# A nanobody on the helical face of a DUF465 protein

The surface covered by this nanobody (VHH) was a helical face of a DUF465 domain-containing protein from Acidobacteriota, where leucine and alanine side chains lay among charged ones.

Target sequence: MSYESIKAELLKNDAEFKRLYQEHQDCEGRLESIQEQGNLSADEETQAKAIKLHKLALKDRMESIIRSHSAT

Starting nanobody: QVQLVESGGSLVQPGGSLRLSCAASGRTFDILVMGWFRQAPGKEREFVAAIRRISGSPNYADSAKGRFTLSRDNTKNTVYLQMNSLKPDDTAVYYCAAVELREYGDSFESVWYWGQGTQVTVSS

Structures and binding changes alike were computed by a model, not measured. Numbering is sequential along each chain rather than by an antibody scheme. Every swap was made in the nanobody, and each variant was compared with the template, the best design up to that point.

## CDR3 and the patch around target L20

S107G with F108R left the predicted hold on the target far looser. In the template, F108 rested against target R19, L20, E23 and L58 and made a backbone hydrogen bond to E23, while S107 only grazed the surface. The variant could not be placed reliably. Trading a well-packed ring for a charged chain was a plausible cause.

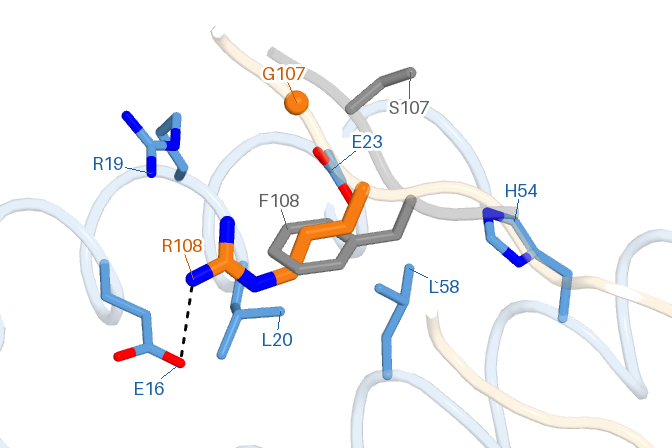
F108R and S107G near target R19, L20, E23 and L58, with old side chains gray, new ones orange and target residues blue. The close-ups each come from a single predicted structure, whose polar contacts are dashed; only those that persist from model to model count as bonds in the text.

Predicted binding strength for L32I, R52F, E103D and F108Y together seemed far below the template's. E103 had formed a salt bridge with target R19, which a shorter aspartate might struggle to reach, and L32 and R52 had both leaned on target D60. With no dependable model of the complex, the four effects could not be separated.

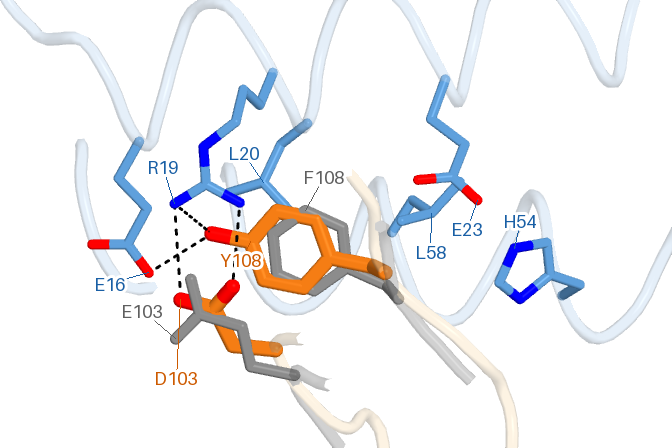
F108Y and E103D beside target E16, R19, L20 and E23.

For R52N, L101V and F108N, the computed outlook was strongly negative. L101 had lain against target A57, L58 and R61, sharing L58 with F108. Shrinking both may have stripped the cover from that leucine, though the variant's position was too uncertain to show it.

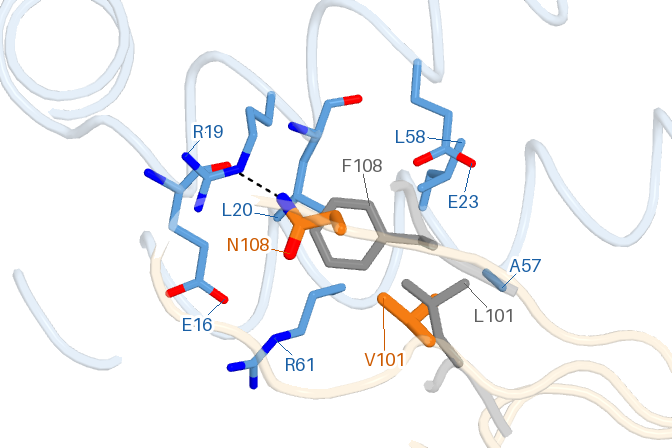
F108N and L101V with target L20, A57, L58 and R61.

The sequence containing R53V, E103P, F108W and W112Y was predicted to bind much more loosely, and again no clear arrangement emerged. Proline could not keep the salt bridge to target R19, and the rings at 108 and 112 both changed size, the latter over target A50 and L53. The starting design remained the template.

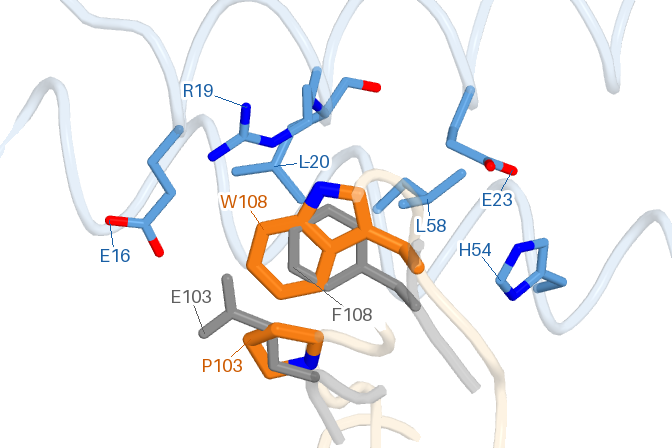
F108W and E103P near target E16, R19, E23 and L58.

## The loops along target L56 to R61

The variant with L32N, R52G and S57D was a far better predicted binder and became the template. N32 still met target A57 and D60, now with an amide suited to a polar edge. Glycine gave up most of R52's contact with target L56, K59 and D60, and D57 made no lasting contact. Meanwhile binder I54 and S55 gained backbone hydrogen bonds to target R67 and D60 respectively, and framework F47 reached target L53. Removing the arginine may have let CDR2 settle against the helix, but no swap was tested alone.

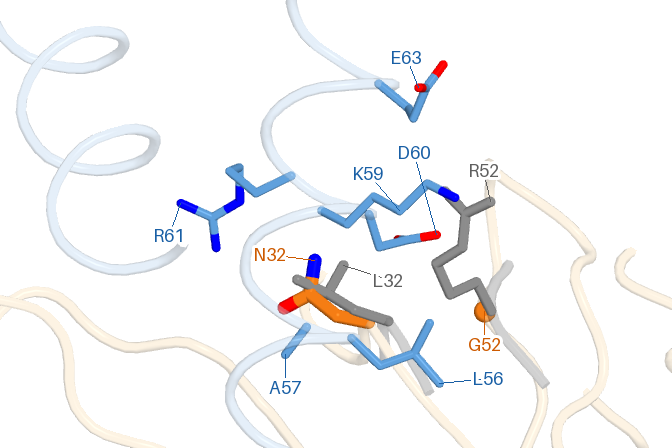
L32N and R52G facing target L56, A57, K59 and D60.

L101R with S107T greatly loosened the modelled hold, leaving no trustworthy placement. S107 had hardly met the target, whereas L101 covered target A57, L58 and R61 and hydrogen-bonded to R61 through its backbone. An arginine there would probably have suited neither the nonpolar patch nor the neighboring positive charge.

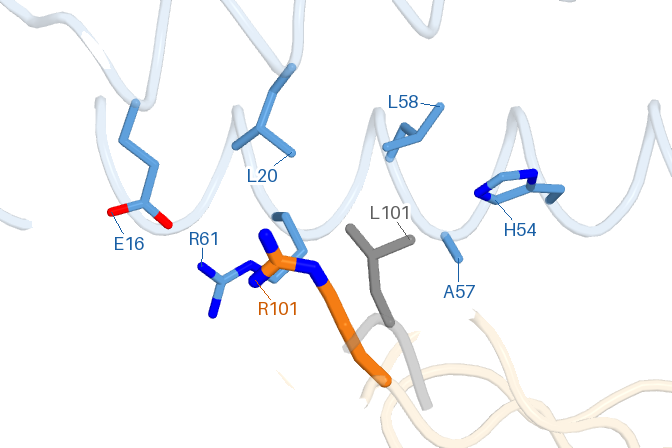
L101R beside target A57, L58 and R61.

With N32D and G52N, predicted strength fell far below the template's. D32 gained a salt bridge to target R61 but brought its negative charge close to target D60. N52 also pressed on D60, where glycine had left room. Repulsion, crowding or both may have outweighed the new ion pair.

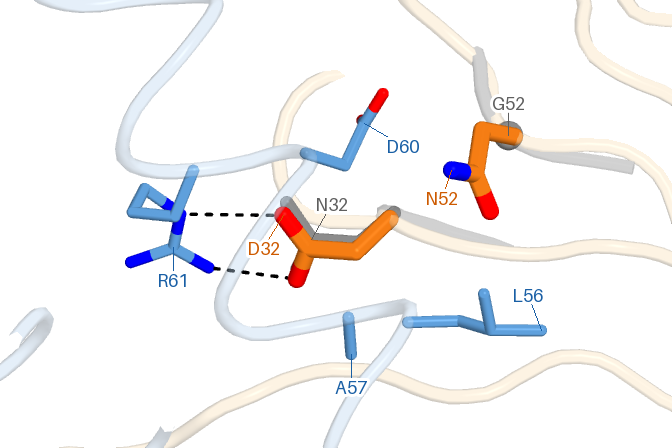
N32D and G52N around target D60 and R61.

The computed outlook for A50I, N59L and V99W was also very poor. I50 filled space against target L53 and L56, W99 reached L53, and L59 only skimmed target K52. Binder N32, however, lost its packing on target A57 and D60, gaining instead a hydrogen bond to the A57 backbone. The added bulk may have shifted the nanobody on the helix.

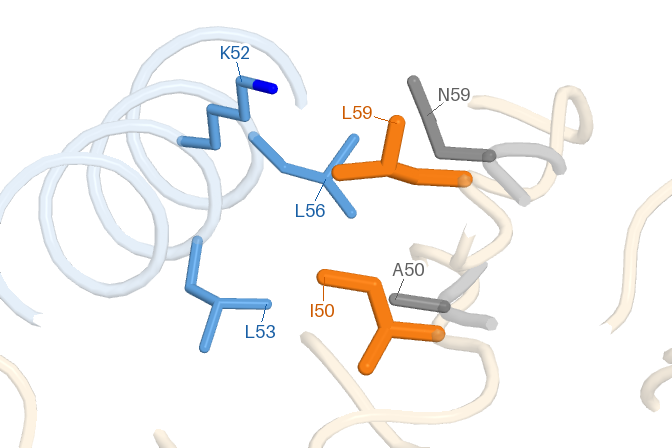
A50I and N59L near target K52, L53 and L56.

The sequence carrying N32K and D106E was expected to bind far more loosely and found no well-defined position. D106 had been marginal, brushing target R19 and E23, while N32 sat on target A57 and D60. Lysine could in principle have paired with D60, but would also have lain near target R61.

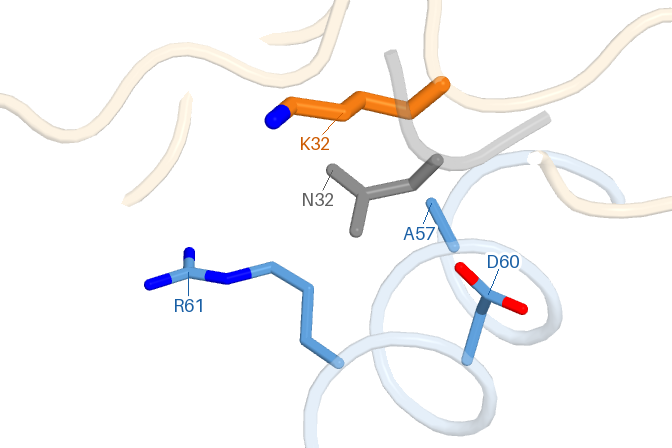
N32K next to target A57, D60 and R61.

The N32E, V33L and R53K variant was about as good a predicted binder as the template, which was retained. E32 formed a salt bridge and a hydrogen bond with target R61, although it too lay near D60. L33 extended the nonpolar contact to target L53, and K53 kept the backbone bond to D60, but binder I54 lost its bond to target R67. Gains and losses may have cancelled; an acid at 32 was evidently tolerable in this company.

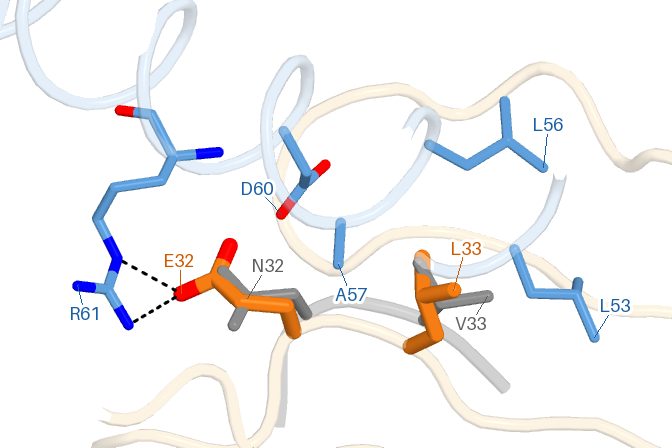
N32E and V33L with target L53, L56, A57, D60 and R61.

## CDR2 and the stretch from target D60 to R67

R53V with I54T left the predicted hold tighter, and both swaps entered the template. V53 bonded to target D60 through its backbone, as arginine and lysine had, so that contact needed no positive side chain. T54 kept the backbone bonds to target D60 and R67 and still lay against E63, S64 and R67, but no longer packed on D60. A smaller, polar residue plausibly fitted this charged stretch better. Binder N32 also gained packing and a hydrogen bond with target R61.

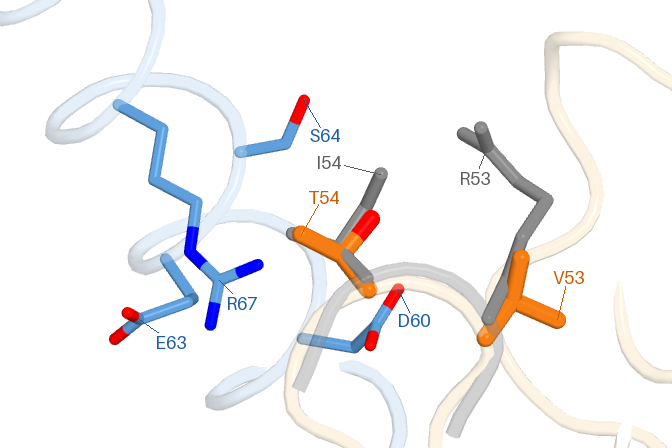
I54T and R53V along target D60, E63, S64 and R67.

## The base and flanks of CDR3

Computed strength for L101F with S107G was much lower than the template's. The ring kept leucine's contacts and added target L20 and H54, while G107 stayed peripheral. Yet binder N32 lost its hold on target R61, suggesting that the larger residue disturbed the neighboring loop.

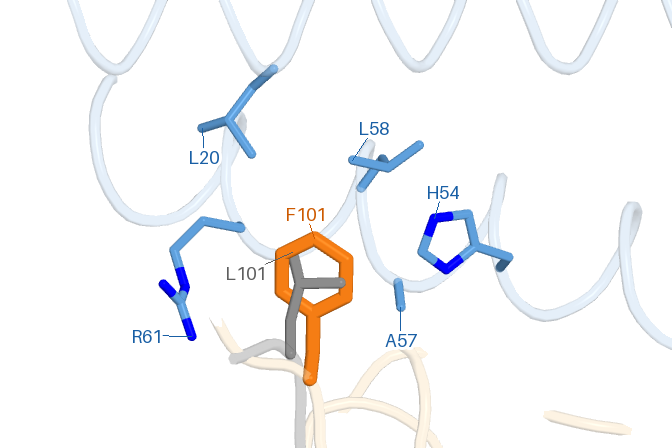
L101F among target L20, H54, A57, L58 and R61.

For V99I with S107G, the predicted outlook was positive, and the pair was carried forward. V99 had only brushed target A57, whereas isoleucine, one carbon larger, packed against target L53. G107 remained at the edge of target E23. Its presence here suggested that the swaps at 108 and 101 had been the main trouble in the earlier S107G variants.

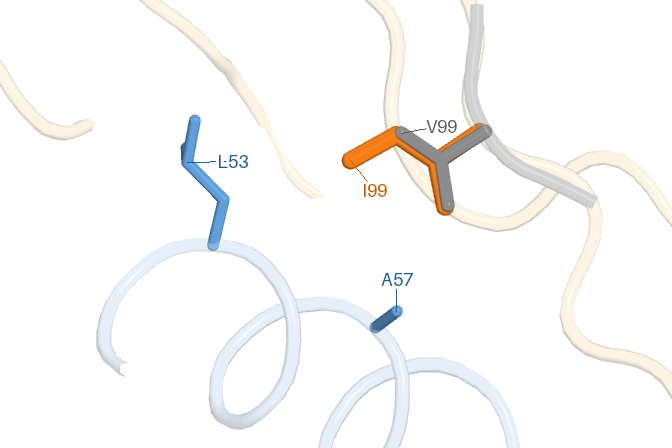
V99I beside target L53 and A57.

The sequence with F29S, P58T, E100T and E109L bound more tightly in the model and became the template. Positions 29, 58 and 100 had no persistent target contact before or after, and 109 merely grazed target H54. The backbone bonds from binder D30 and L101 to target R61 were lost, as was the packing of I99 on target L53. The contacts did not explain the gain.

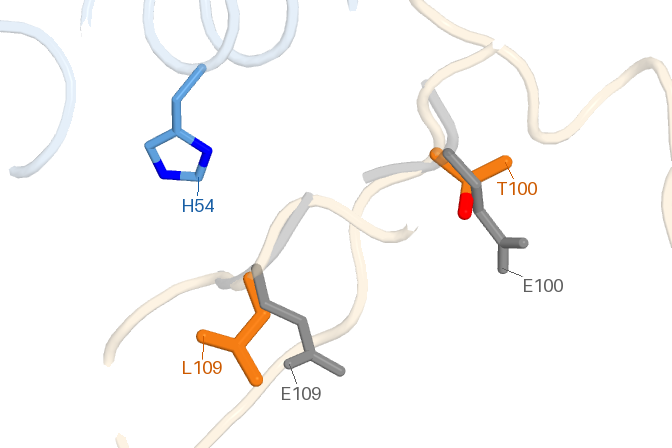
E109L and E100T, with target H54.

## The turn of CDR2 and its neighbors

The V33P, G52F, V53I and S55A variant was a far worse predicted binder. F52 spread over target L53, L56, A57 and D60, but P33 lost most of valine's packing on L56 and A57, and I53 lost the backbone bond to D60. Alanine lacked the hydroxyl that S55 had offered to D60. The salt bridge that binder D57 had by then formed with target K59 also disappeared. The ring may have wedged its neighbors out of place.

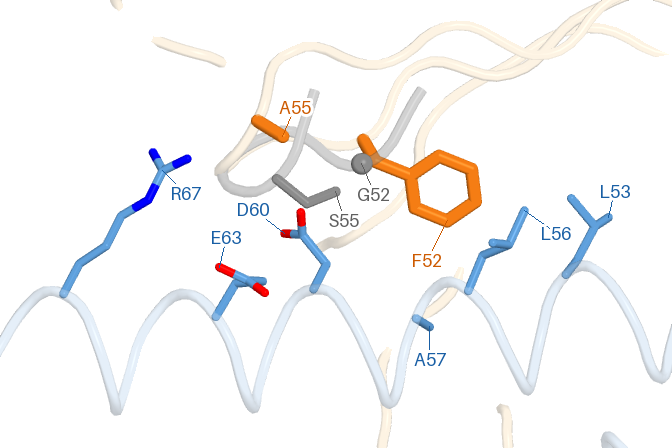
G52F and S55A near target L56, A57, D60 and E63.

T54V, S55P and D106T loosened the predicted hold. V54 packed more widely but lost the backbone bond to target R67. P55, with neither a backbone NH nor a hydroxyl, gave up both of serine's bonds to target D60. Position 106 stayed marginal, so the lost CDR2 bonds were the likelier cause.

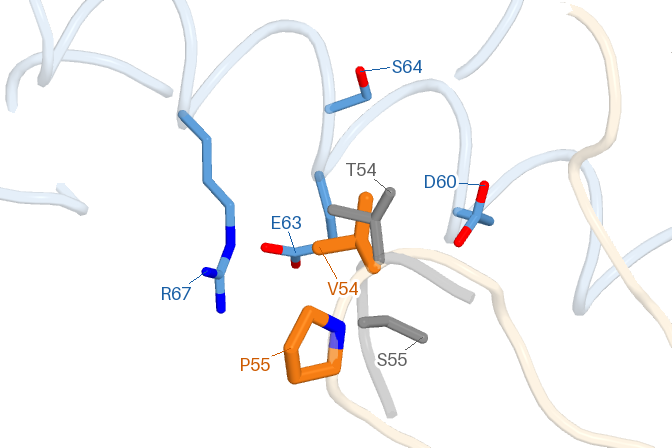
T54V and S55P with target D60, E63, S64 and R67.

Predicted strength for G52Y with S55V fell far below the template's. Y52 lay on target L56 and K59, and the bridge from binder D57 to K59 vanished, as it had with F52. V55 kept the backbone bond to target D60 but lost the side-chain bond. A new bond from binder T54 to D60 apparently did not compensate.

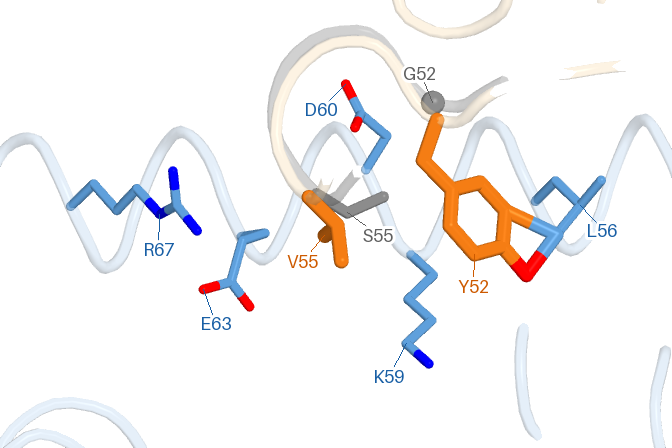
G52Y and S55V beside target L56, K59, D60 and E63.

The computed outlook for T54I, S55N, I99F and F108Y was strongly negative. Y108 reproduced phenylalanine's contacts, and F99 packed on target L53 and A57. However, I54 lost the backbone bond to target R67, N55 lost the side-chain bond to target D60, and binder N32 let go of D60. New bonds from binder T100 and L101 to target R61 seemed insufficient to offset these losses.

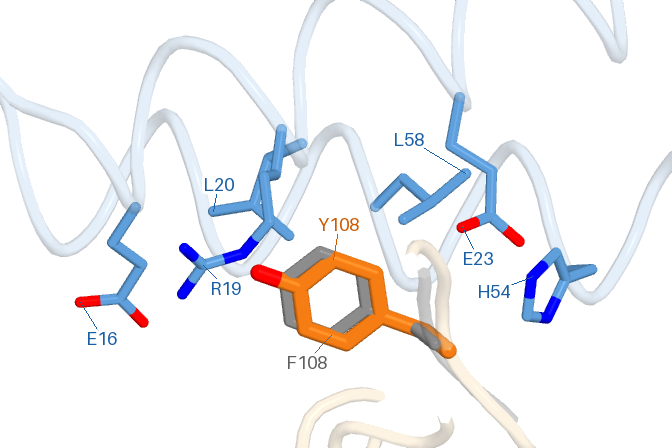
F108Y against target R19, L20, E23 and L58.

The sequence containing V33Y and T54P was predicted to bind far more loosely and could not be positioned with confidence. Tyrosine was probably too large for valine's place on target L56 and A57, and proline would have constrained a backbone that bonded to target D60 and R67.

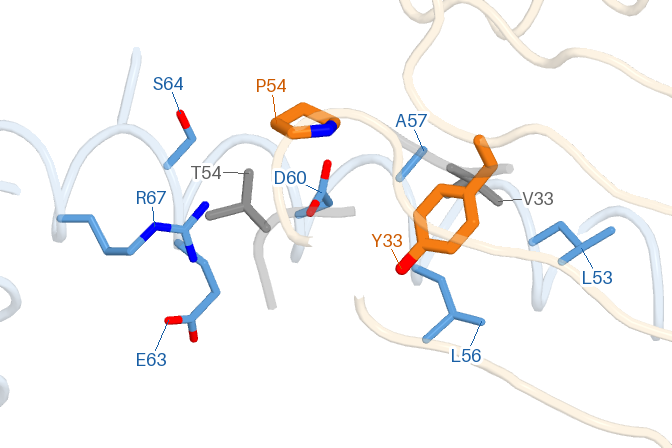
V33Y and T54P near target L56, A57, D60 and R67.

## What the predictions favored on this target

The best design carried F29S, L32N, R52G, R53V, I54T, S57D, P58T, V99I, E100T, S107G and E109L. Its interface was confidently modelled, and it was predicted to bind far better than the start.

Final nanobody: QVQLVESGGSLVQPGGSLRLSCAASGRTSDINVMGWFRQAPGKEREFVAAIGVTSGDTNYADSAKGRFTLSRDNTKNTVYLQMNSLKPDDTAVYYCAAITLREYGDGFLSVWYWGQGTQVTVSS

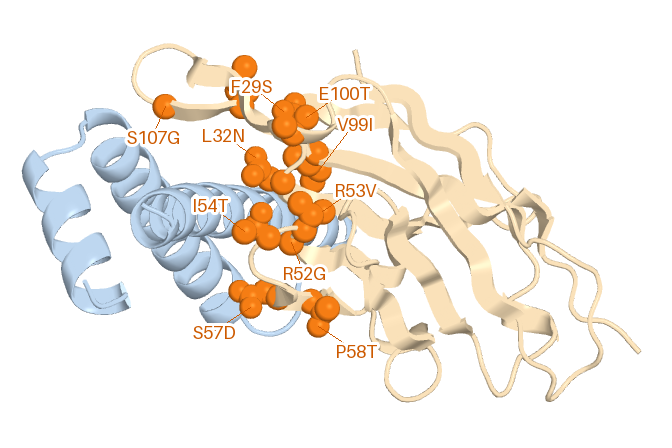
The final complex, with the target pale blue, the nanobody pale orange and side chains differing from the start as orange spheres.

The predictions favored a close nonpolar fit over the target's leucines. Binder V33 covered target L56 and A57, F47 and W112 met target L53, L101 covered target A57, L58 and R61, and the ring of F108 lay across target R19, L20, E23 and L58. At the margins, binder E103 paired with target R19, binder D57 with target K59, and binder S110 hydrogen-bonded to target H54.

Around target D60, the preference was for small, neutral hydrogen-bonding groups: an amide at binder 32 reaching both D60 and R61, threonine at 54, serine at 55, and a CDR2 backbone free to bond with target D60 and R67. Glycine at 52 appeared to make room for this arrangement.

Since swaps always came in groups, these preferences remained inferences. The predictions argued against refilling position 52, replacing S55, L101 or F108, putting proline in the CDR2 turn, or placing large rings at 33 or 99. Extra packing repeatedly failed to pay when it came with the loss of polar contacts along the helix.